User: The target is the HicB-like antitoxin of toxin-antitoxin system domain-containing protein from the Patescibacteria group, possibly just one domain of it.

Target sequence: MELNLSYSLPVTIFKEGDAFVAYSPALDLSTAGLSEQDAKRMFEEATQLFFEELAEMGTTESVLTDLGWEKEAGVFQPPMVVQQSMMQVRV

Starting 68-residue minibinder: EEVEEFYVLRIRANPEAREEKLEAFLAIRARLAADPDVTIVSAEEIPLPGGDALYVLPFYRRRRRRRR

In silico complex, binder last:
Amino acid sequence: MELNLSYSLPVTIFKEGDAFVAYSPALDLSTAGLSEQDAKRMFEEATQLFFEELAEMGTTESVLTDLGWEKEAGVFQPPMVVQQSMMQVRV
Amino acid sequence: EEVEEFYVLRIRANPEAREEKLEAFLAIRARLAADPDVTIVSAEEIPLPGGDALYVLPFYRRRRRRRR
Repeated sequence: MELNLSYSLPVTIFKEGDAFVAYSPALDLSTAGLSEQDAKRMFEEATQLFFEELAEMGTTESVLTDLGWEKEAGVFQPPMVVQQSMMQVRV
Repeated sequence: EEVEEFYVLRIRANPEAREEKLEAFLAIRARLAADPDVTIVSAEEIPLPGGDALYVLPFYRRRRRRRR
């Protein structure tokens, strides 16, 4: 039996020029690719690697706490998404 | 049958987590650099206002076949 860490992260996908970007404020991490699918796939892989490296360095708690994660029952939970919306801003 | 894909990884760090996130970024770069199908273009640190840093890693990855 293999242990897999699985978190439900808020991810926004948007376009920057000709590239697609997957961004999560829970990690302050983004990945870009030339298609929406590429950006999403790279995001999944990059976040997996990111968490693996934090675990190897023993810095998971310090980094996640800085990003606003909180422990509940001994397990870190990402910041709660309360709302996502489009806001009109006067300029 | 080979496809070359282009990716950019970006990690933003505030001053409090800058060292830890930089170390994670460099470790990811090292892991990607060891992959024979990956070509790293650059590894950049961009200072931002307020003491934040942005770490940027553009790279290509070669794949033999894509699943449909």

How does this design sit?

Expert: All structures and binding effects here come from evaluating computer-built interfaces, not from measurement. The binder's first strand pairs with a target strand, with V8, R10 and R12 making backbone hydrogen bonds to the target's A32, S30 and D28. The binder's first helix lies against the target's L49, F50, E53 and M57, and the loop leading into it reaches the target's D66.

User: The first step changes the binder's Y to V at position 7, V to H at 8 and R to N at 10. What happens?

Expert: This is predicted to weaken binding greatly. In the starting design, Y7 rests against the target's D38 and M42, V8 touches its A32, and R10 forms a salt bridge with its E16. N cannot supply that positive charge, but the variant has no reliable placement, and the three effects cannot be separated.

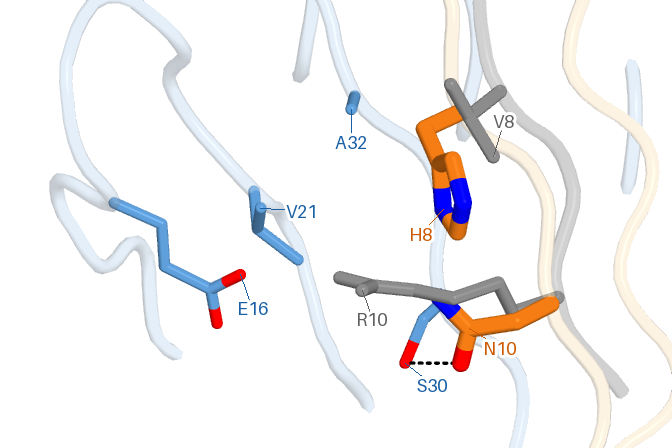
R to N at 10 and V to H at 8 near the target's E16, S30 and A32, with old side chains gray, new ones orange and target residues blue. The close-ups each come from a single predicted structure, whose polar contacts are dashed; only those that persist from model to model count as bonds in the text.

User: What about I to K at position 11, N to V at 14 and A to Q at 24?

Expert: The design comes out far behind in the prediction, with no dependable binding arrangement. I11 and A24 both meet the target's F50, and N14 hydrogen-bonds to its D66. Placing polar groups on a hydrophobic patch while removing a hydrogen-bonding side chain could explain the loss.

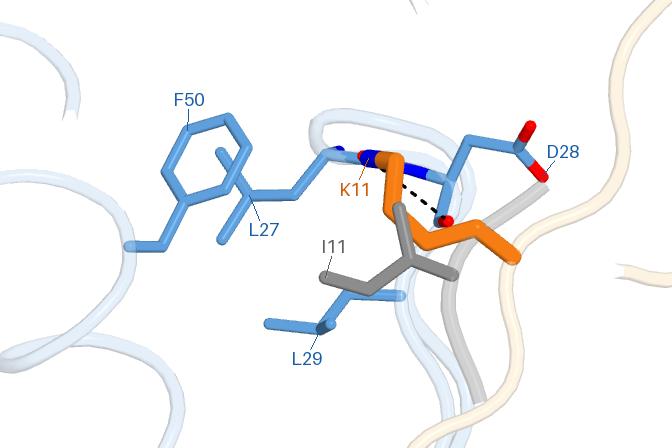
I to K at 11, with the target's L29 and F50.

User: And F to M at position 6, L to F at 9 and R to E at 12?

Expert: Expect a much weaker binder, whose position on the target is unresolved. F6 only grazes the target, whereas L9 contacts its L29 and R12 lies along its D28. A ring might crowd position 9, and an acid at 12 might repel that aspartate.

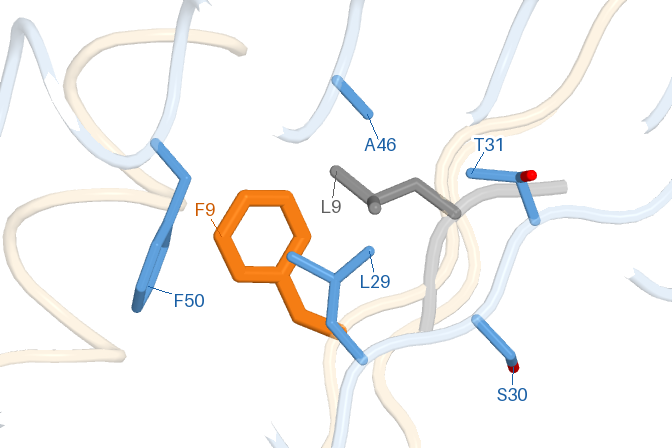
L to F at 9, overlaid on the earlier pose near the target's L29, T31 and A46.

User: How about Y to N at position 7, N to P at 14 and P to G at 15?

Expert: These are computed to be highly unfavorable, and no clear docking emerges. They remove the ring beside the target's M42 and the side chain that bonds to its D66. P15 has no lasting target contact, but shifting the proline and adding flexible glycine may reshape the loop.

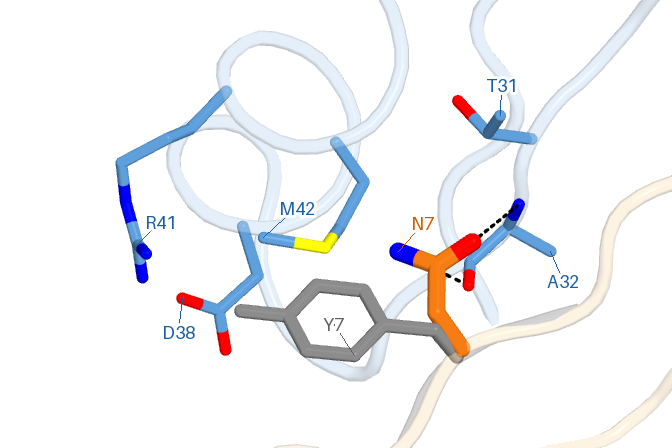
Y to N at 7, with the target's D38, R41 and M42.

User: What follows from I to F at position 11 with E to Y at 16?

Expert: The pair is predicted to weaken binding sharply, leaving the pose uncertain. I11 fits against the target's L29 and F50, where a rigid ring may be too bulky. Replacing the binder's E16 removes a negative charge near the target's D66, so the contacts offer no obvious reason for harm there.

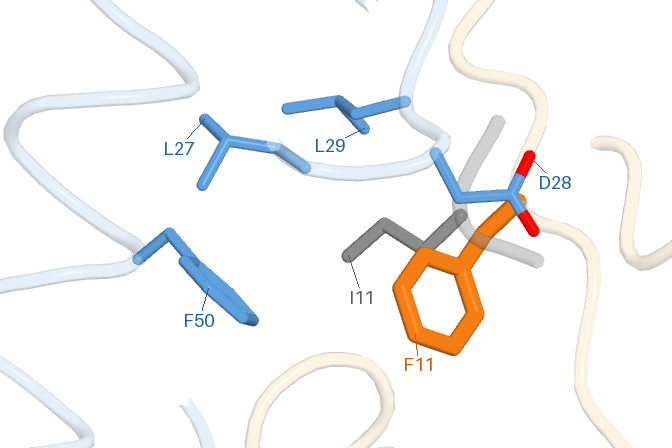
I to F at 11, with the target's L29 and F50.

User: What does I to A at position 28 do alone?

Expert: It puts the design far behind in the prediction. I28 extends from the binder's helix to the target's L49 and F50, and with alanine the complex cannot be modelled with confidence. A methyl group is probably too small to cover that hydrophobic surface.

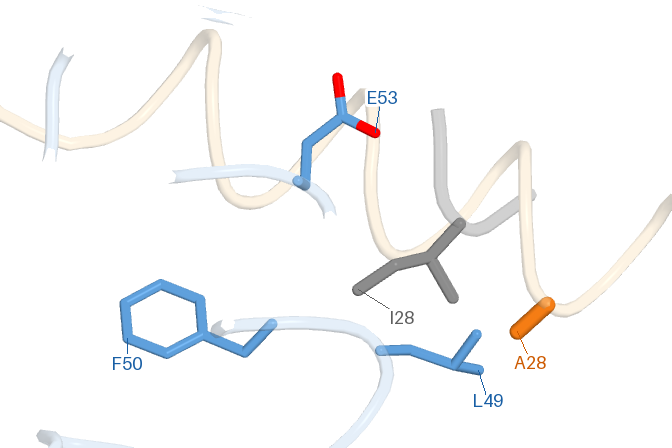
I to A at 28, with the target's L49, F50 and E53.

User: And Y to H at position 7?

Expert: Predicted binding is essentially unchanged, so the starting design remains the current lead. H7 contacts the target's D38 and M42 just as Y7 does. A flat ring seems sufficient here, even without the tyrosine hydroxyl.

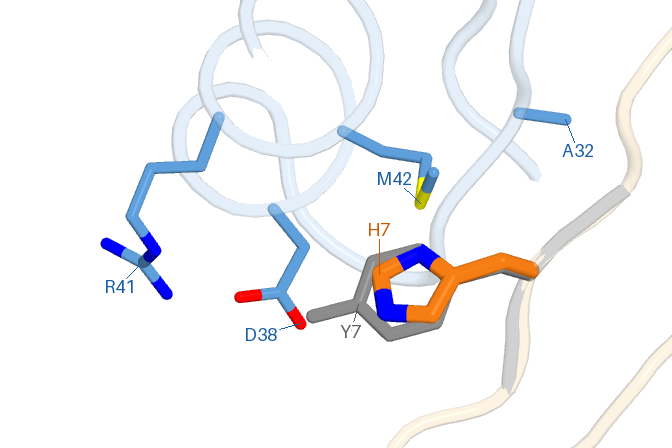
Y to H at 7, with the target's D38 and M42.

User: What about E to R at position 16?

Expert: This substitution is predicted to strengthen binding, and the variant becomes the current lead. The binder's E16 puts a negative charge near the target's acidic D66, while R16 lies against that residue and forms a salt bridge. Turning repulsion into attraction is the likely benefit.

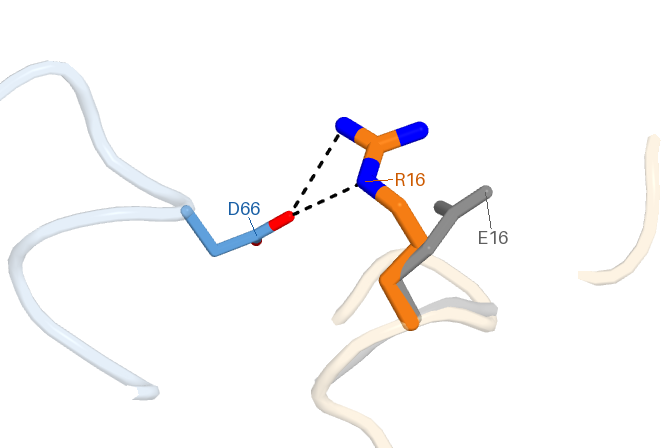
E to R at 16, with the target's D66.

User: With R16 in place, what about E to L at position 5, I to S at 11 and N to A at 14?

Expert: The result is expected to be a far weaker binder, with no trustworthy pose. E5 sits near the target's D38 and R41, so removing its charge could cut either way. Serine offers little cover for the target's L29 and F50, and alanine cannot replace N14's hydrogen bond to the target's D66.

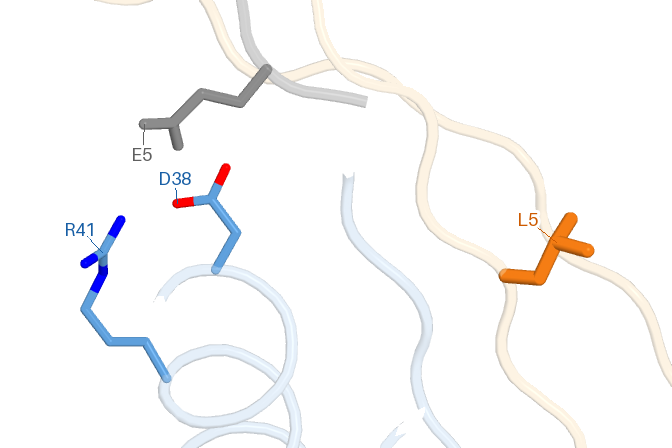
E to L at 5, overlaid on the earlier pose near the target's D38 and R41.

User: How do V to I at position 8 and L to F at 32 fare?

Expert: They come out ahead in the prediction, and both enter the current lead. I8 keeps valine's backbone hydrogen bond and contact with the target's A32, and its branched shape likewise suits a strand. L32 has no steady target contact, but F32 reaches the target's L49. That added hydrophobic contact may help, though neither substitution is tested alone.

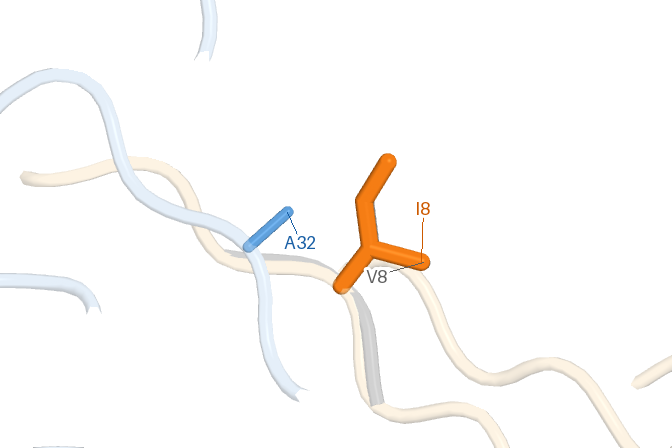
V to I at 8, with the target's A32.

User: What about Y to N at position 7 with E to L at 20?

Expert: Together they are computed to be strongly unfavorable. N7 still touches the target's M42 but loses its D38, while L20 meets the target's T59 and V63 as E20 does. Elsewhere, the binder's E5 gains a salt bridge with the target's R41, but contacts with its A32, V63 and D66 drop away, suggesting a looser fit.

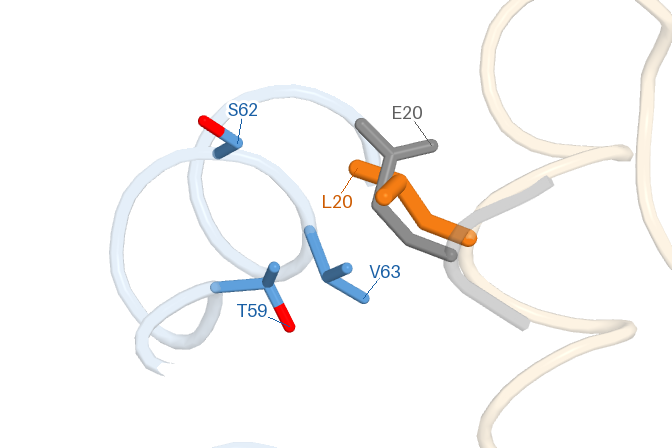
E to L at 20, with the target's T59, S62 and V63.

User: And L to F at position 9, R to F at 10 and E to R at 20?

Expert: This step is predicted to weaken binding severely, and the binder has no settled placement. F10 cannot form arginine's salt bridge with the target's E16, F9 may crowd the target's L29, and R20 reverses the charge beside its T59 and V63. Any of them could contribute.

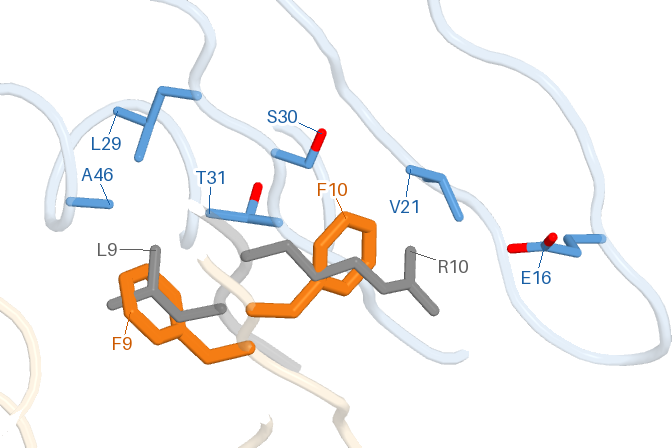
R to F at 10 and L to F at 9, with the target's E16, L29 and S30.

User: What happens with E to R at position 5 and R to K at 12?

Expert: The variant falls far behind in the prediction, without a credible pose. R5 might attract the target's D38 but repel its R41. K12 keeps the positive charge beside the target's D28, though it lacks arginine's broad, flat end. The contacts do not clearly explain so large a loss.

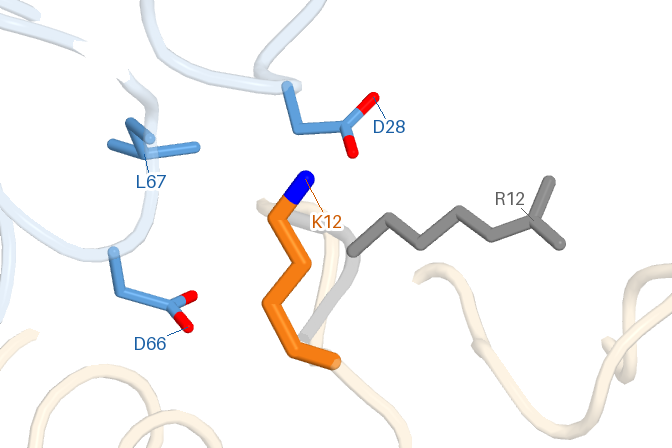
R to K at 12, overlaid on the earlier pose near the target's D28, D66 and L67.

User: How about F to M at position 6, E to V at 23 and I to L at 28?

Expert: The combination is computed to be about neutral and is not carried forward. M6 and V23 preserve contacts with the target's L34 and M57, respectively. L28 stays on the target's L49 while trading its F50 for E53. Leucine appears to retain the bulk that alanine lacks, although opposing effects could cancel within this group.

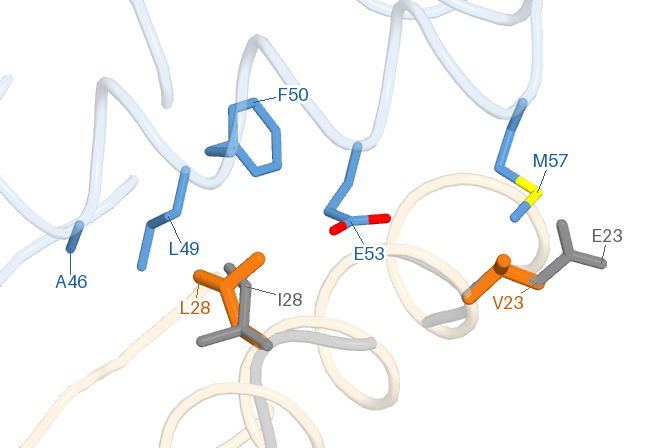
I to L at 28 and E to V at 23, with the target's L49, F50, E53 and M57.

User: What about Y to V at position 7, F to K at 32 and R to H at 61?

Expert: This is expected to be a much weaker binder. V7 keeps the target's M42 but loses its D38. K32 gives up the target's L49 for a salt bridge with its E45, while H61 loses the bridge R61 makes to that same residue. The binder's R12 also loses its backbone bond to the target's D28. Relocating a salt bridge apparently cannot offset the lost packing and strand pairing.

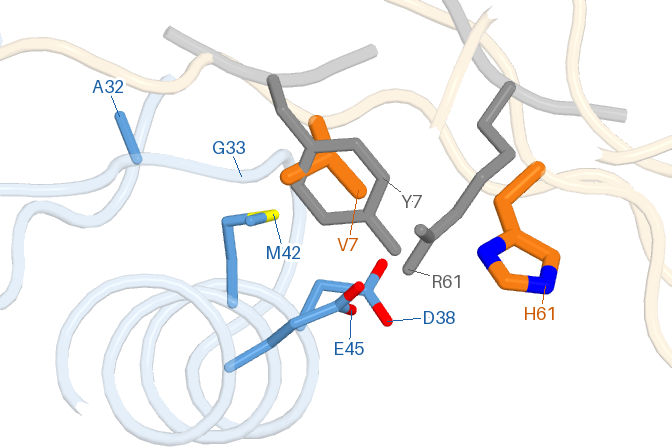
Y to V at 7 and R to H at 61, with the target's D38, M42 and E45.

User: And E to L at position 20 by itself?

Expert: It is predicted to weaken binding. Both side chains touch the target's T59 and V63, so the contacts do not reveal why. The loss is smaller than when Y to N at 7 accompanies it, suggesting that asparagine carries its own cost.

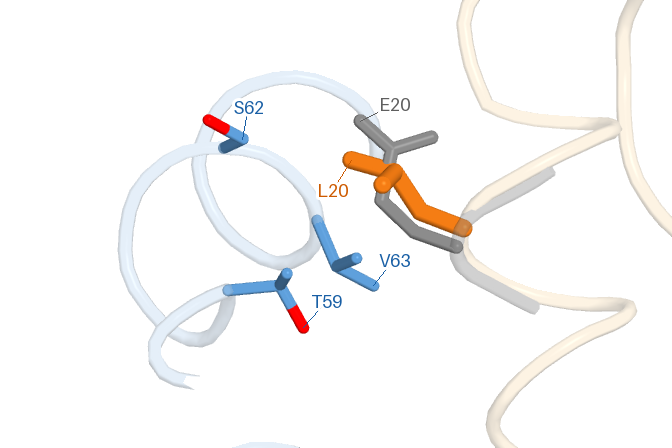
E to L at 20, with the target's T59, S62 and V63.

User: What comes of A to M at position 17, A to L at 24 and A to V at 43?

Expert: The set is computed to be favorable, and all three join the current lead. A17 touches only the target's D66, whereas M17 also reaches its S62 and V63. L24 extends alanine's contact with the target's F50 to its E53, L54 and M57. Position 43 has no steady target contact either way. Some neighboring contacts shift, but fuller hydrophobic coverage plausibly explains the shared gain.

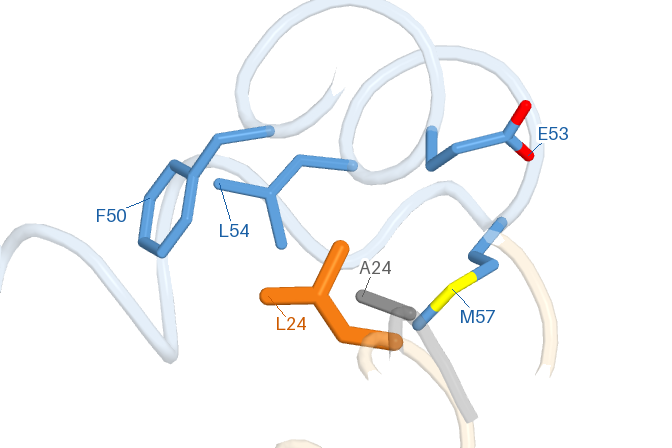
A to L at 24, with the target's F50, E53, L54 and M57.

User: What about F to Y at position 32?

Expert: It comes out far behind in the prediction. In the current lead, F32 lies against the target's M42, E45 and L49. Y32 keeps two of these and hydrogen-bonds to the target's E45, but the binder's L9 loses the target's L29 and T31. Accommodating the hydroxyl may disturb the neighboring strand, outweighing the new bond.

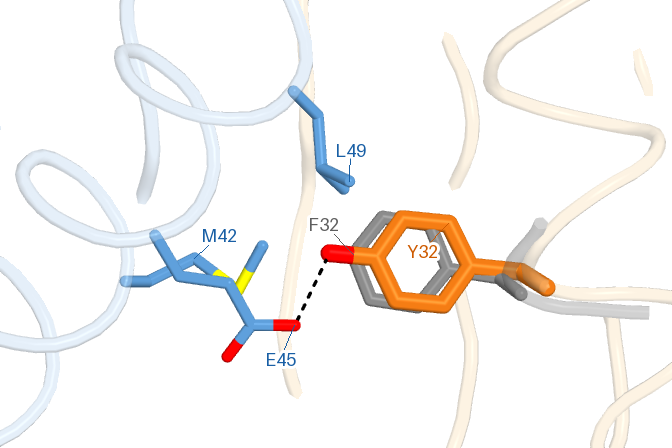
F to Y at 32, with the target's M42, E45 and L49.

User: Which design is best overall?

Expert: The one carrying I8, R16, M17, L24, F32 and V43. It is expected to be a far stronger binder than the start, and its interface is modelled with confidence.

Final sequence: EEVEEFYILRIRANPRMREEKLELFLAIRARFAADPDVTIVSVEEIPLPGGDALYVLPFYRRRRRRRR

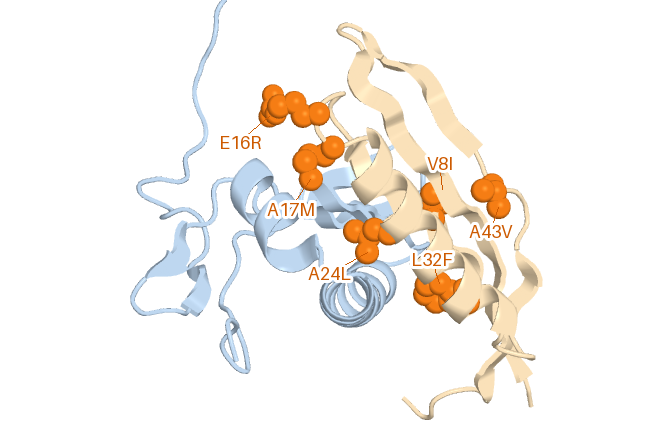
The whole final complex, with the target pale blue, the binder pale orange and side chains that differ from the start as orange spheres.

User: What does this target want from a binder?

Expert: The predictions favor a paired strand beside a hydrophobic helix face. Along the strand, they favor keeping backbone bonds from binder positions 8, 10 and 12, a ring at 7, aliphatic side chains at 8, 9 and 11, and arginines at 10 and 12. Much of that evidence comes from grouped substitutions.

On the binder's helix, they favor L24, I or L at 28, and F32, covering the target's M42, L49, F50, L54 and M57, with M17 in the loop reaching the target's V63. Around this patch, the best design meets the target's acids with polar partners: N14 and R16 for D66, R31 for E52 and E53, and R61 for E45.

The clearest things to avoid in the binder, according to the predictions, are an acid at 16, leucine at 20, alanine at 28 and tyrosine at 32. Added bulk seems useful where it fills open space, but a new polar bond may not repay disturbed packing.